Researcher: The surface this nanobody covers on the transcriptional regulator MraZ, from Bacteroidales, spans a helical face, a short strand and neighbouring loops.

The target sequence is: MVRFYGTASGKVDDKGRIVLPAAFRDAMVRGGAENMTLIVKMNVQQCCIDLFPAEEWERRSEKVLDNIDPELNAGDAMFWTKYNDGVSTLVPDGKLGRLSIPSELLASAGITKEVVFGGVGYKLQIWNPETRKASLLSEEEFKQTALRLSERK

The starting nanobody is: QVQLQQSGGGLVQAGGSLRLSCAASGRTFRYRTMGWFRQAPGKEREFVGGISSGGGSTTYADSVRGRFTISRDDAKATVYLQMNSLKPEDTAVYYCATRLGYPTDWAAHNFLIWGQGTQVTVSS

Backbone model:
Amino acid sequence: MVRFYGTASGKVDDKGRIVLPAAFRDAMVRGGAENMTLIVKMNVQQCCIDLFPAEEWERRSEKVLDNIDPELNAGDAMFWTKYNDGVSTLVPDGKLGRLSIPSELLASAGITKEVVFGGVGYKLQIWNPETRKASLLSEEEFKQTALRLSERK
Amino acid sequence: QVQLQQSGGGLVQAGGSLRLSCAASGRTFRYRTMGWFRQAPGKEREFVGGISSGGGSTTYADSVRGRFTISRDDAKATVYLQMNSLKPEDTAVYYCATRLGYPTDWAAHNFLIWGQGTQVTVSS
């Protein structure tokens, strides 16, 4: 099972490619990925780019299908069509592990040159650095949340 | 997770025919796009043909158009590749592949689950 943790910085080259940091490439190998395919989609709520291992995307897609009935429900059919729309696949290139990110995704995420990769377990995210910084809890907000979680016991 | 089990294949003389089968496990077959690919020794894997979910659309590589036919049987969760007028150049390991939904194109990396492969050998 592939898991991504930690962060790393990167840069977009003149052709819109970004090197997949070695730690994340190694995580795919250690997790037993049968191929290096990544599913790429826009995360509209967080304004970042999500990268899923192929096996994880298949599992999530099957769970979605378990909760809808596209054959008998027109709304579910429309949802399933949209769920699959705008999803791309990428394979890191052979020697450098570069990802050719679609330019429309880079633009939607506000990425021009600098990026930050963030692992969140089941997926990897690519961010504009300023957008990510603004989306993170401050140290104070984090401490307050951690105190509340410890009190739930 | 879905698994693909291939069958068929073997040795045939040029001009002959073979039918390959690929059976999918699980209950999602009707929502899947199915593709056939092949890989000859020393060559890269290439697209042969594909069929959309529901069976409404088929696509073939130029090298096989008119000779190969893809069909699907949703009740048996099986896709077929009928290969007619076989040539020595068709000798390869043939793979079926699938994904849920619709790929943006027929590149191999758009297919997420792969069968084990079936050898087809066409003698001259």
């Amino acid at each position: 099972m592939v898991r991504f943790y930690g962060t790393a910085s990167g840069k977009v080259d003149d052709k819109g490619r970004i090197v997949l940091p070695a730690a994340f490439r190694d995580a795919m190998v250690r997790g037993g990925a049968e191929n290096m395919t990544l599913i790429v989609k826009m995360n509209v709520q967080q304004c970042c780019i999500d990268l899923f291992p192929a096996e994880e995307w298949e599992r999530r897609s099957e769970k979605v299908l378990d909760n809808i009935d596209p054959e008998l429900n027109a709304g579910d059919a429309m949802f399933w069509t949209k769920y699959n729309d705008g999803v791309s696949t990428l394979v890191p290139d052979g020697k450098l592990g570069r990802l050719s990110i679609p330019s429309e995704l880079l633009a939607s995420a506000g990425i021009t040159k600098e990026v930050v990769f963030g692992g969140v377990g089941y997926k990897l995210q690519i961010w504009n650095p300023e957008t990510r910084k603004a989306s993170l809890l401050s140290e104070e907000e984090f401490k307050q949340t951690a105190l509340r979680l410890s009190e739930r016991k | 997770q879905v698994q693909l089990q291939q069958s068929g294949g073997g040795l045939v003389q040029a001009g002959g025919s073979l039918r390959l089968s690929c059976a999918a496990s699980g209950r999602t077959f009707r929502y899947r796009t199915m593709g056939w690919f092949r890989q000859a020794p020393g060559k890269e894997r290439e697209f042969v043909g594909g069929i959309s979910s529901g069976g409404g659309s088929t696509t073939y590589a130029d090298s096989v158009r008119g000779r190969f036919t893809i069909s699907r049987d949703d009740a048996k969760a099986t896709v077929y590749l009928q290969m007619n007028s076989l040539k020595p150049e068709d000798t390869a390991v043939y793979y079926c592949a699938t994904r849920l939904g619709y790929p943006t194109d027929w590149a191999a990396h758009n297919f997420l689950i792969w069968g084990q492969g079936t050898q087809v050998t066409v003698s001259s």

How do they meet?

Modeller: Every structure and binding outcome here is computed, not measured. Numbering runs sequentially along each chain, without an antibody scheme. The binder's CDR1 lies over target Leu65, Pro70 and Glu71 and reaches Glu58 and Glu62. Its CDR3 covers the helix around target Glu58 and extends to the strand at Thr89. Each step mutates the baseline, meaning the best binder so far, and is judged against it.

Researcher: What happens with p.Tyr31Ile in CDR1 and p.Ile113Tyr in CDR3?

Modeller: Predicted binding is weaker, so neither is kept. In the baseline, binder Tyr31 rests against target Leu65, Pro70 and Glu71, and binder Ile113 against target Glu58. The variant cannot be placed reliably. Losing a broad ring at one site or adding bulk at the other could be responsible.

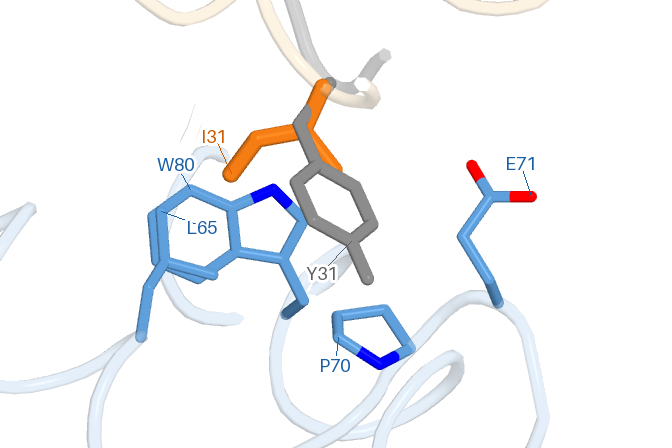
Binder p.Tyr31Ile, with the old side chain gray, the new one orange, and target Leu65, Pro70, Glu71 and Trp80 blue. Here and below, any dashes link polar atoms that lie close in one sampled model; only those that persist from model to model count as bonds in the text.

Researcher: And p.Tyr31Leu with p.Leu100Phe in CDR3?

Modeller: The modelled interface is about as good as before, and the baseline stays. Binder Leu31 keeps target Leu65 and Pro70 but loses Glu71. Binder Phe100 retains leucine's packing against target Ser61, Glu62, Leu65 and Trp80 and adds Glu58. The changes may offset each other, or both may matter little.

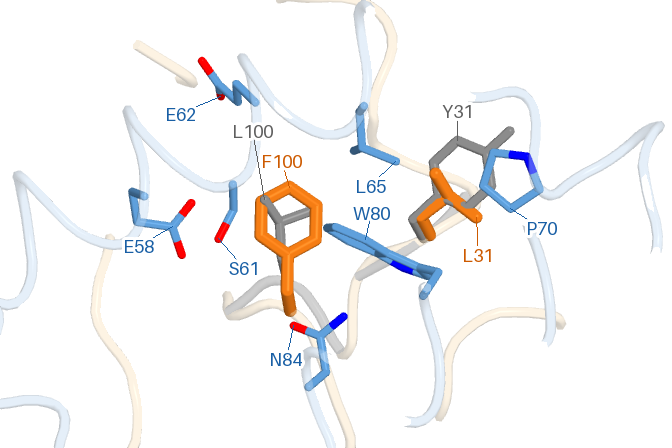
Binder p.Tyr31Leu and p.Leu100Phe near target Glu58, Leu65, Pro70 and Trp80.

Researcher: What does p.Leu112His do in CDR3?

Modeller: It is expected to reduce affinity and is dropped. Binder Leu112 sits against target Ile39, Ala54 and Glu58, whereas the histidine variant has no dependable pose. A polar imidazole is probably a poor partner for the hydrophobic part of that patch.

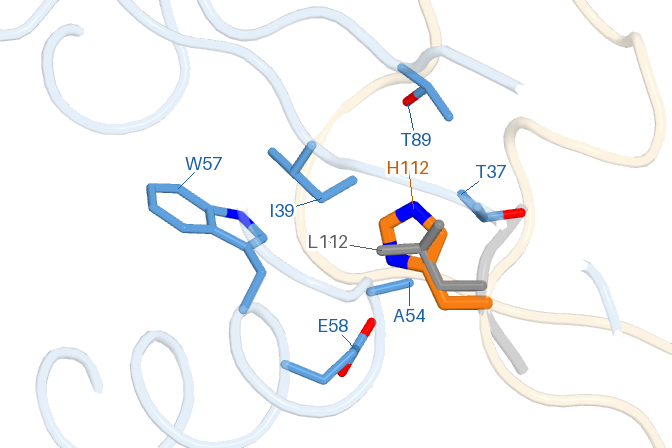
Binder p.Leu112His among target Ile39, Ala54, Trp57 and Glu58.

Researcher: How about p.Arg32Ala in CDR1 with p.His109Glu in CDR3?

Modeller: That variant is less likely to bind, by the model, and is set aside. Binder Arg32 forms salt bridges with target Glu58 and Glu62, while binder His109 hydrogen-bonds to target Thr89 and touches Val91. The new contacts are uncertain. Removing a positive charge and adding a negative one plausibly suits this acidic surface badly, but the step doesn't separate the two.

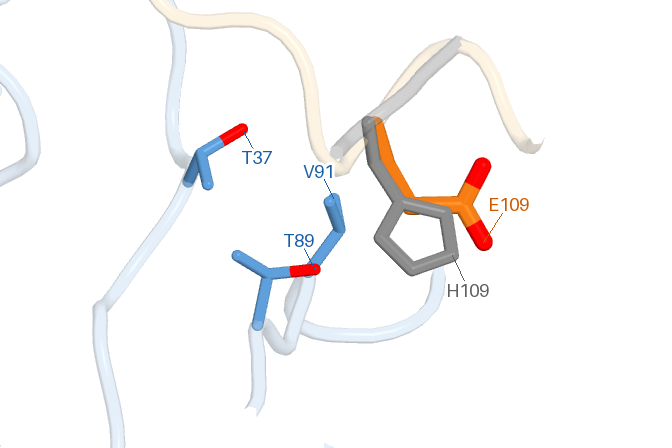
Binder p.His109Glu, overlaid on the earlier pose, beside target Thr37, Thr89 and Val91.

Researcher: What about p.Thr28Tyr in CDR1?

Modeller: The modelled interface improves greatly, and this becomes the baseline. Binder Thr28 touches only target Leu65. Tyrosine lies against both Glu62 and Leu65 on that helix and hydrogen-bonds to the side chain and backbone of target Asp66. Its long ring and terminal hydroxyl apparently outweigh the loss of the salt bridge between binder Arg32 and target Glu62.

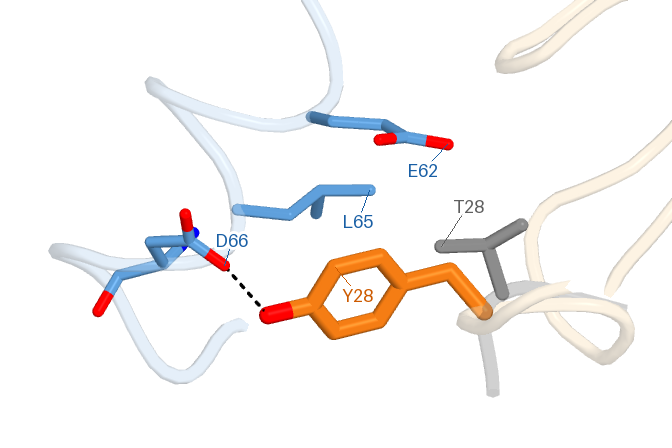
Binder p.Thr28Tyr alongside target Glu62, Leu65 and Asp66.

Researcher: On that baseline, what does p.Tyr31Lys give?

Modeller: The modelled interaction gets weaker, so tyrosine stays. Lysine keeps target Leu65 and forms a salt bridge with Glu71, but gives up Pro70. Binder Arg30 also stops packing against target Glu71, although the backbone of binder His109 gains a hydrogen bond to target Thr37. Ring packing seems worth more here than an added charge pair.

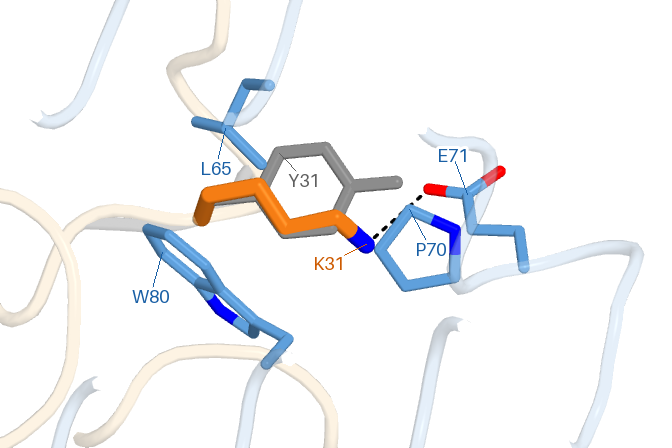
Binder p.Tyr31Lys with target Leu65, Pro70, Glu71 and Trp80.

Researcher: Suppose CDR3 takes p.Leu100Phe and p.Asn110Arg.

Modeller: Predicted binding is essentially unchanged, and neither carries forward. Binder Phe100 adds target Trp80 but loses a backbone hydrogen bond to Glu58. Binder Arg110 gives up asparagine's bond to target Thr89 and only grazes Gly86, Val87 and Ser88. Other contacts come and go, with no evident net benefit.

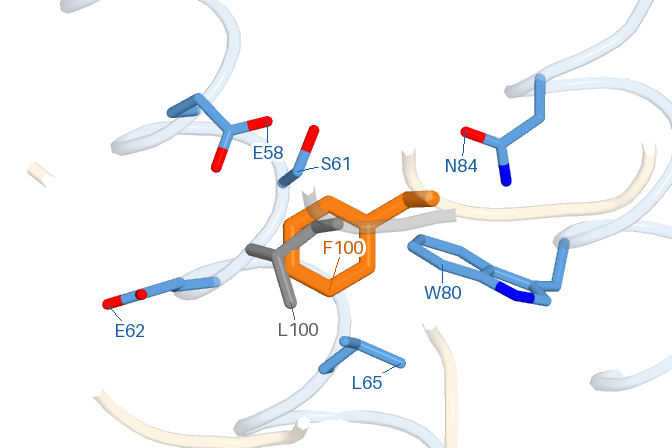
Binder p.Leu100Phe amid target Glu58, Ser61, Glu62, Leu65 and Trp80.

Researcher: And p.His109Asn alone?

Modeller: The modelled interaction holds about level, leaving the baseline in place. Histidine hydrogen-bonds to target Thr89 and packs against Thr89 and Val91, while asparagine merely brushes them and Thr37. Those histidine contacts therefore appear dispensable.

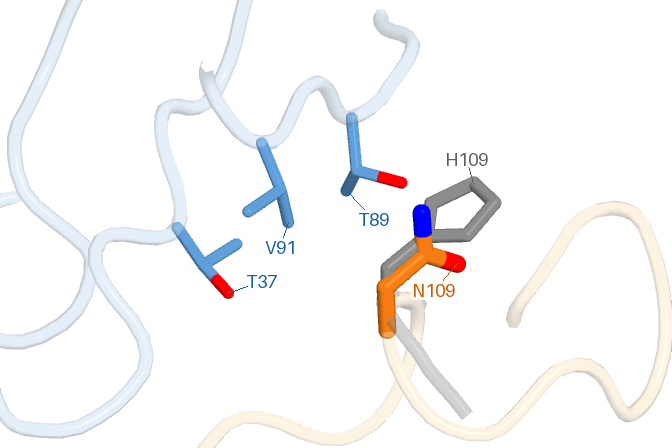
Binder p.His109Asn next to target Thr37, Thr89 and Val91.

Researcher: What comes of p.Gly101Arg with p.His109Arg, both in CDR3?

Modeller: The modelled interface deteriorates sharply, and both are discarded. Binder Gly101 lightly touches target Trp80 and Asn84. Arginine there packs against target Trp57, forms a salt bridge with Glu58 and hydrogen-bonds to Ser61 and Asn84. But the pose shifts: binder Arg109 bonds to the backbone of target Gly32 in place of Thr89, and binder Arg27 and Tyr28 trade target Asp66 for Asp69. Attractive local contacts may thus come at the expense of the wider fit.

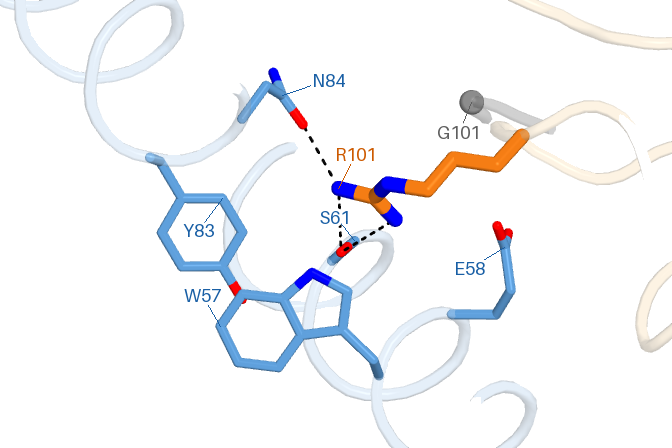
Binder p.Gly101Arg, with the old binder overlaid on the new pose, near target Trp57, Glu58, Ser61 and Asn84.

Researcher: What does p.Gly101Arg do by itself?

Modeller: Predicted binding is far weaker, so glycine remains. Its light contact with the target gives way to a complex with no trustworthy pose. This mutation is damaging alone, perhaps because the loop needs glycine's small size or backbone freedom.

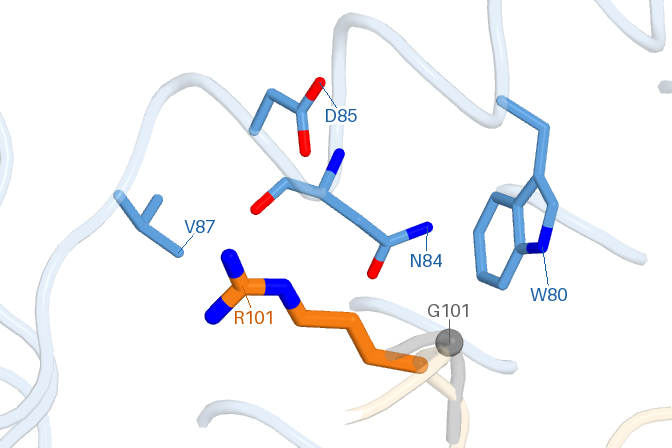
Binder p.Gly101Arg beside target Trp80, Asn84, Asp85 and Val87.

Researcher: How does p.Ala108Glu in CDR3 fare?

Modeller: It is expected to leave affinity much the same and isn't adopted. Neither side chain has a stable target contact, which may be why the charge is tolerated. Target Thr89 exchanges its hydrogen bond with binder His109 for one with binder Arg99.

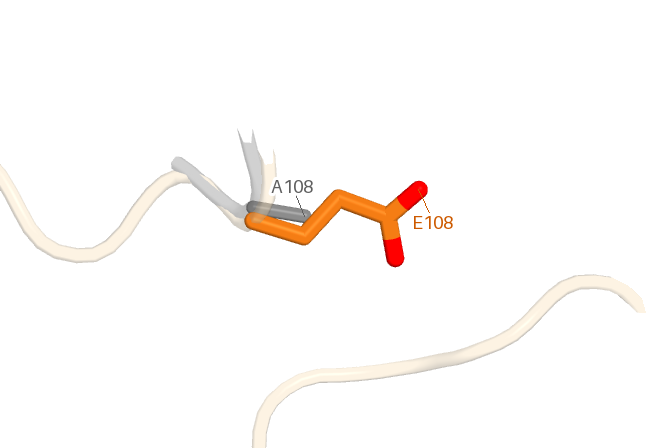
Binder p.Ala108Glu, with no target residue near enough to draw.

Researcher: What about p.Asn110Arg with p.Leu112Trp?

Modeller: Predicted binding is stronger, and both enter the baseline. Binder Trp112 keeps leucine's contacts with target Ile39, Ala54 and Glu58, adds Trp57, Val87 and Thr89, and hydrogen-bonds to Glu58. An indole offers a wide hydrophobic face plus an NH donor, a plausible match for this mixed patch. Binder Arg110 trades the bond to target Thr89 for packing against Ser88.

Nearby, binder His109 pairs backbone to backbone with target Thr89, and binder Leu100 gains target Trp80 while losing Ser61 and its bond to Glu58. The tryptophan's contacts are suggestive, but no variant isolates its contribution.

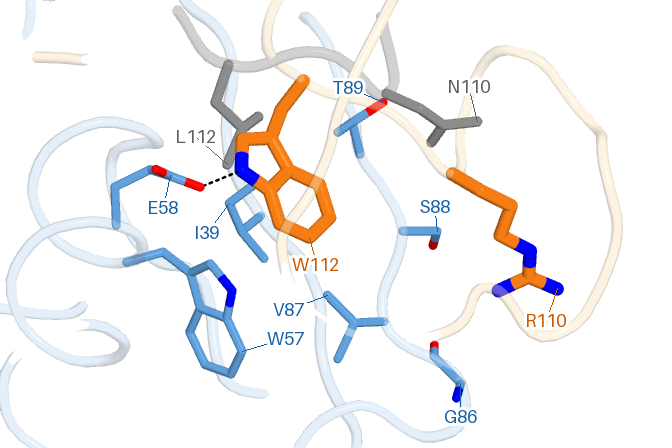
Binder p.Leu112Trp and p.Asn110Arg with target Ile39, Trp57, Glu58, Ser88 and Thr89.

Researcher: And p.His109Glu in this setting?

Modeller: By the model, it is about equally likely to bind, so the baseline holds. Glutamate preserves the backbone bonds to target Thr89 and adds one to Ser88. Binder position 109 now works through its main chain, which probably explains its tolerance.

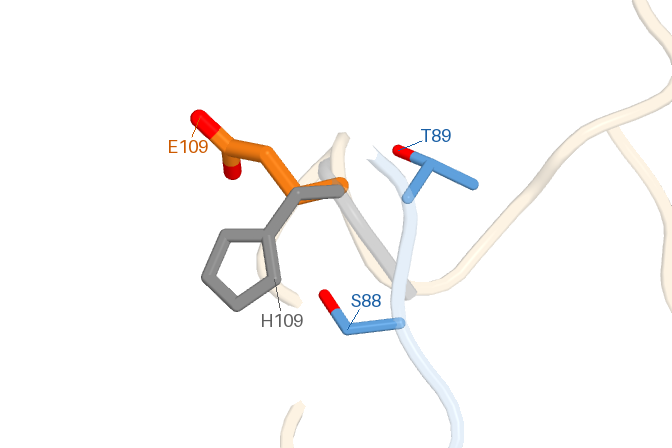
Binder p.His109Glu alongside target Ser88 and Thr89.

Researcher: What follows from p.Thr33Ser in CDR1 with p.His109Asn?

Modeller: The modelled interaction gets stronger, and the pair carries forward. Neither threonine nor serine at binder position 33 steadily touches the target, and binder Asn109 makes the same backbone bonds to target Thr89 as histidine. The contacts don't explain the gain, and neither mutation can be credited alone.

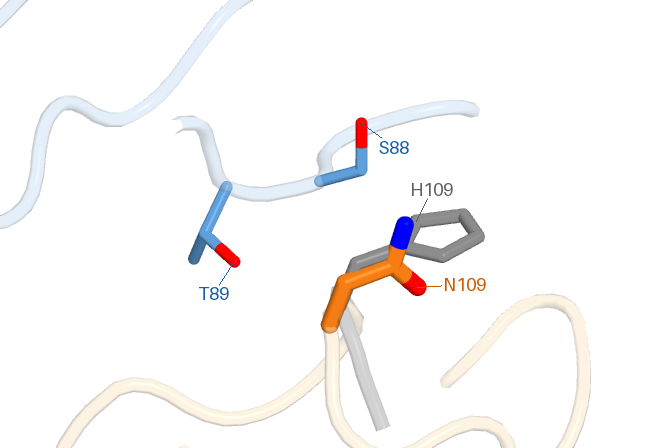
Binder p.His109Asn near target Ser88 and Thr89.

Researcher: How about p.Tyr28Thr with p.Gly101Asn?

Modeller: This variant is much less likely to bind, by the model, and isn't kept. No reliable placement emerges. It removes the tyrosine that grips target Glu62, Leu65 and Asp66, and adds a side chain where glycine skims target Trp80 and Asn84. Earlier steps make both mutations suspect, though their shares are unknown.

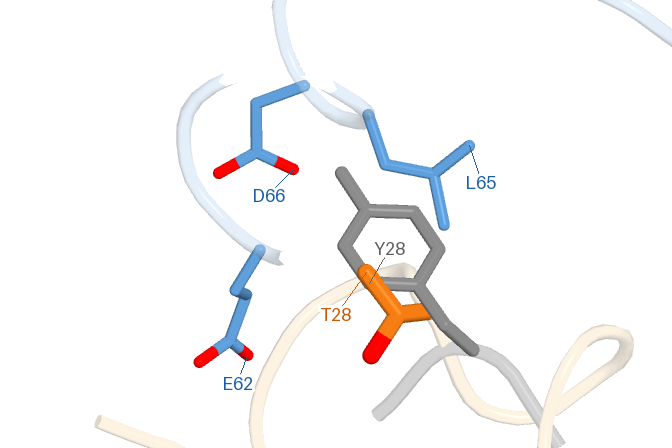
Binder p.Tyr28Thr beside target Glu62, Leu65 and Asp66.

Researcher: And p.Tyr28Glu with p.Tyr31Leu?

Modeller: The pair is expected to reduce affinity greatly, so both tyrosines stay. Binder Glu28 touches only target Leu65, losing Glu62 and the hydrogen bonds to Asp66. Binder Leu31 keeps target Leu65 and Glu71 but loses Pro70. Besides the reduced packing, the new carboxylate may be repelled by the acidic helix.

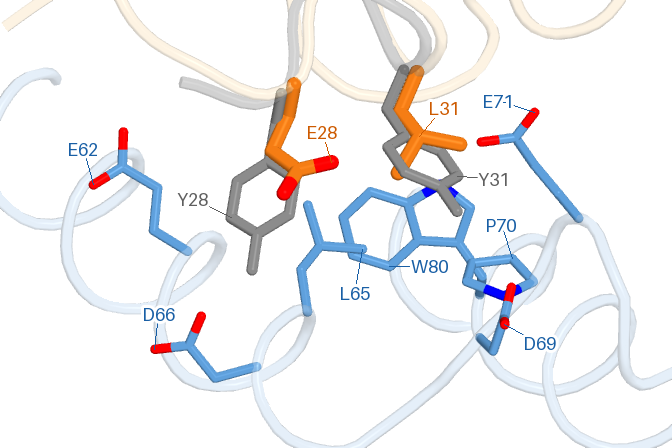
Binder p.Tyr28Glu and p.Tyr31Leu with target Glu62, Leu65, Asp66, Pro70 and Glu71.

Researcher: What do p.Arg110Asp and p.Ile113Pro do?

Modeller: The modelled interface deteriorates severely, and the baseline stands. There, binder Arg110 rests against target Ser88 and binder Ile113 against target Glu58, but the variant's pose is unresolved. Charge reversal may be unfavourable on this surface, and proline could distort the backbone beside binder Trp112. Either or both could account for the loss.

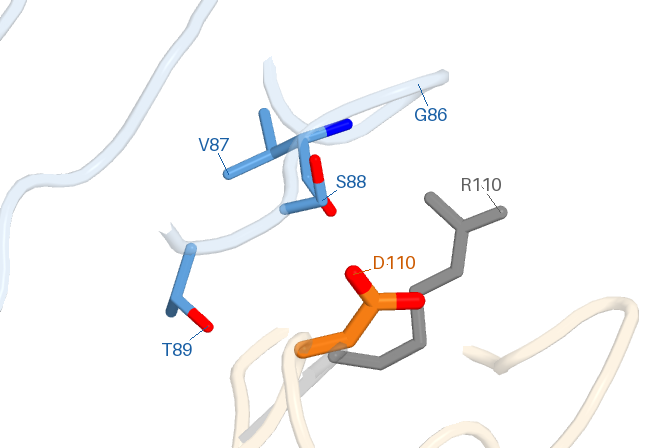
Binder p.Arg110Asp, overlaid on the earlier pose, near target Gly86, Val87, Ser88 and Thr89.

Researcher: Which design comes out best overall?

Modeller: The one carrying p.Thr28Tyr, p.Thr33Ser, p.His109Asn, p.Asn110Arg and p.Leu112Trp. Its predicted binding is far stronger than the starting nanobody's, and its interface is modelled with confidence.

Its sequence is: QVQLQQSGGGLVQAGGSLRLSCAASGRYFRYRSMGWFRQAPGKEREFVGGISSGGGSTTYADSVRGRFTISRDDAKATVYLQMNSLKPEDTAVYYCATRLGYPTDWAANRFWIWGQGTQVTVSS

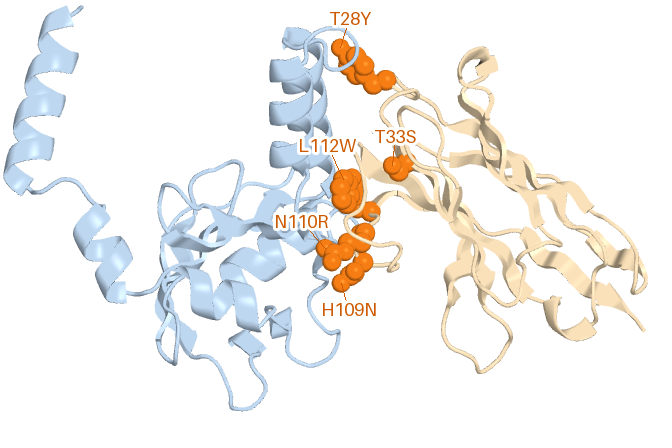
The whole final complex, with the target pale blue, the binder pale orange and side chains that differ from the start as orange spheres.

Researcher: So what does this target want from a binder?

Modeller: The predictions favor aromatic side chains that both pack and hydrogen-bond. The clearest case is binder Tyr28, spanning target Glu62, Leu65 and Asp66. Binder Trp112, favored together with Arg110, links the target's helix at Glu58 to its strand at Thr89. Tyrosine is also the best-supported choice at binder position 31, over target Leu65 and Pro70.

Around these, binder Arg27, Arg30 and Arg32 pair with target Asp66, Glu71 and Glu58 respectively, while binder Leu100 and Ile113 supply nonpolar packing. Binder position 109 bonds through its backbone and accepts several side chains, with asparagine favored alongside Ser33.

The predictions argue for keeping binder Gly101 and avoiding lysine at 31 or histidine at 112. On the less direct evidence of paired mutations, they also discourage acidic residues at binder positions 28 and 110, removal of Arg32, and proline or tyrosine at 113.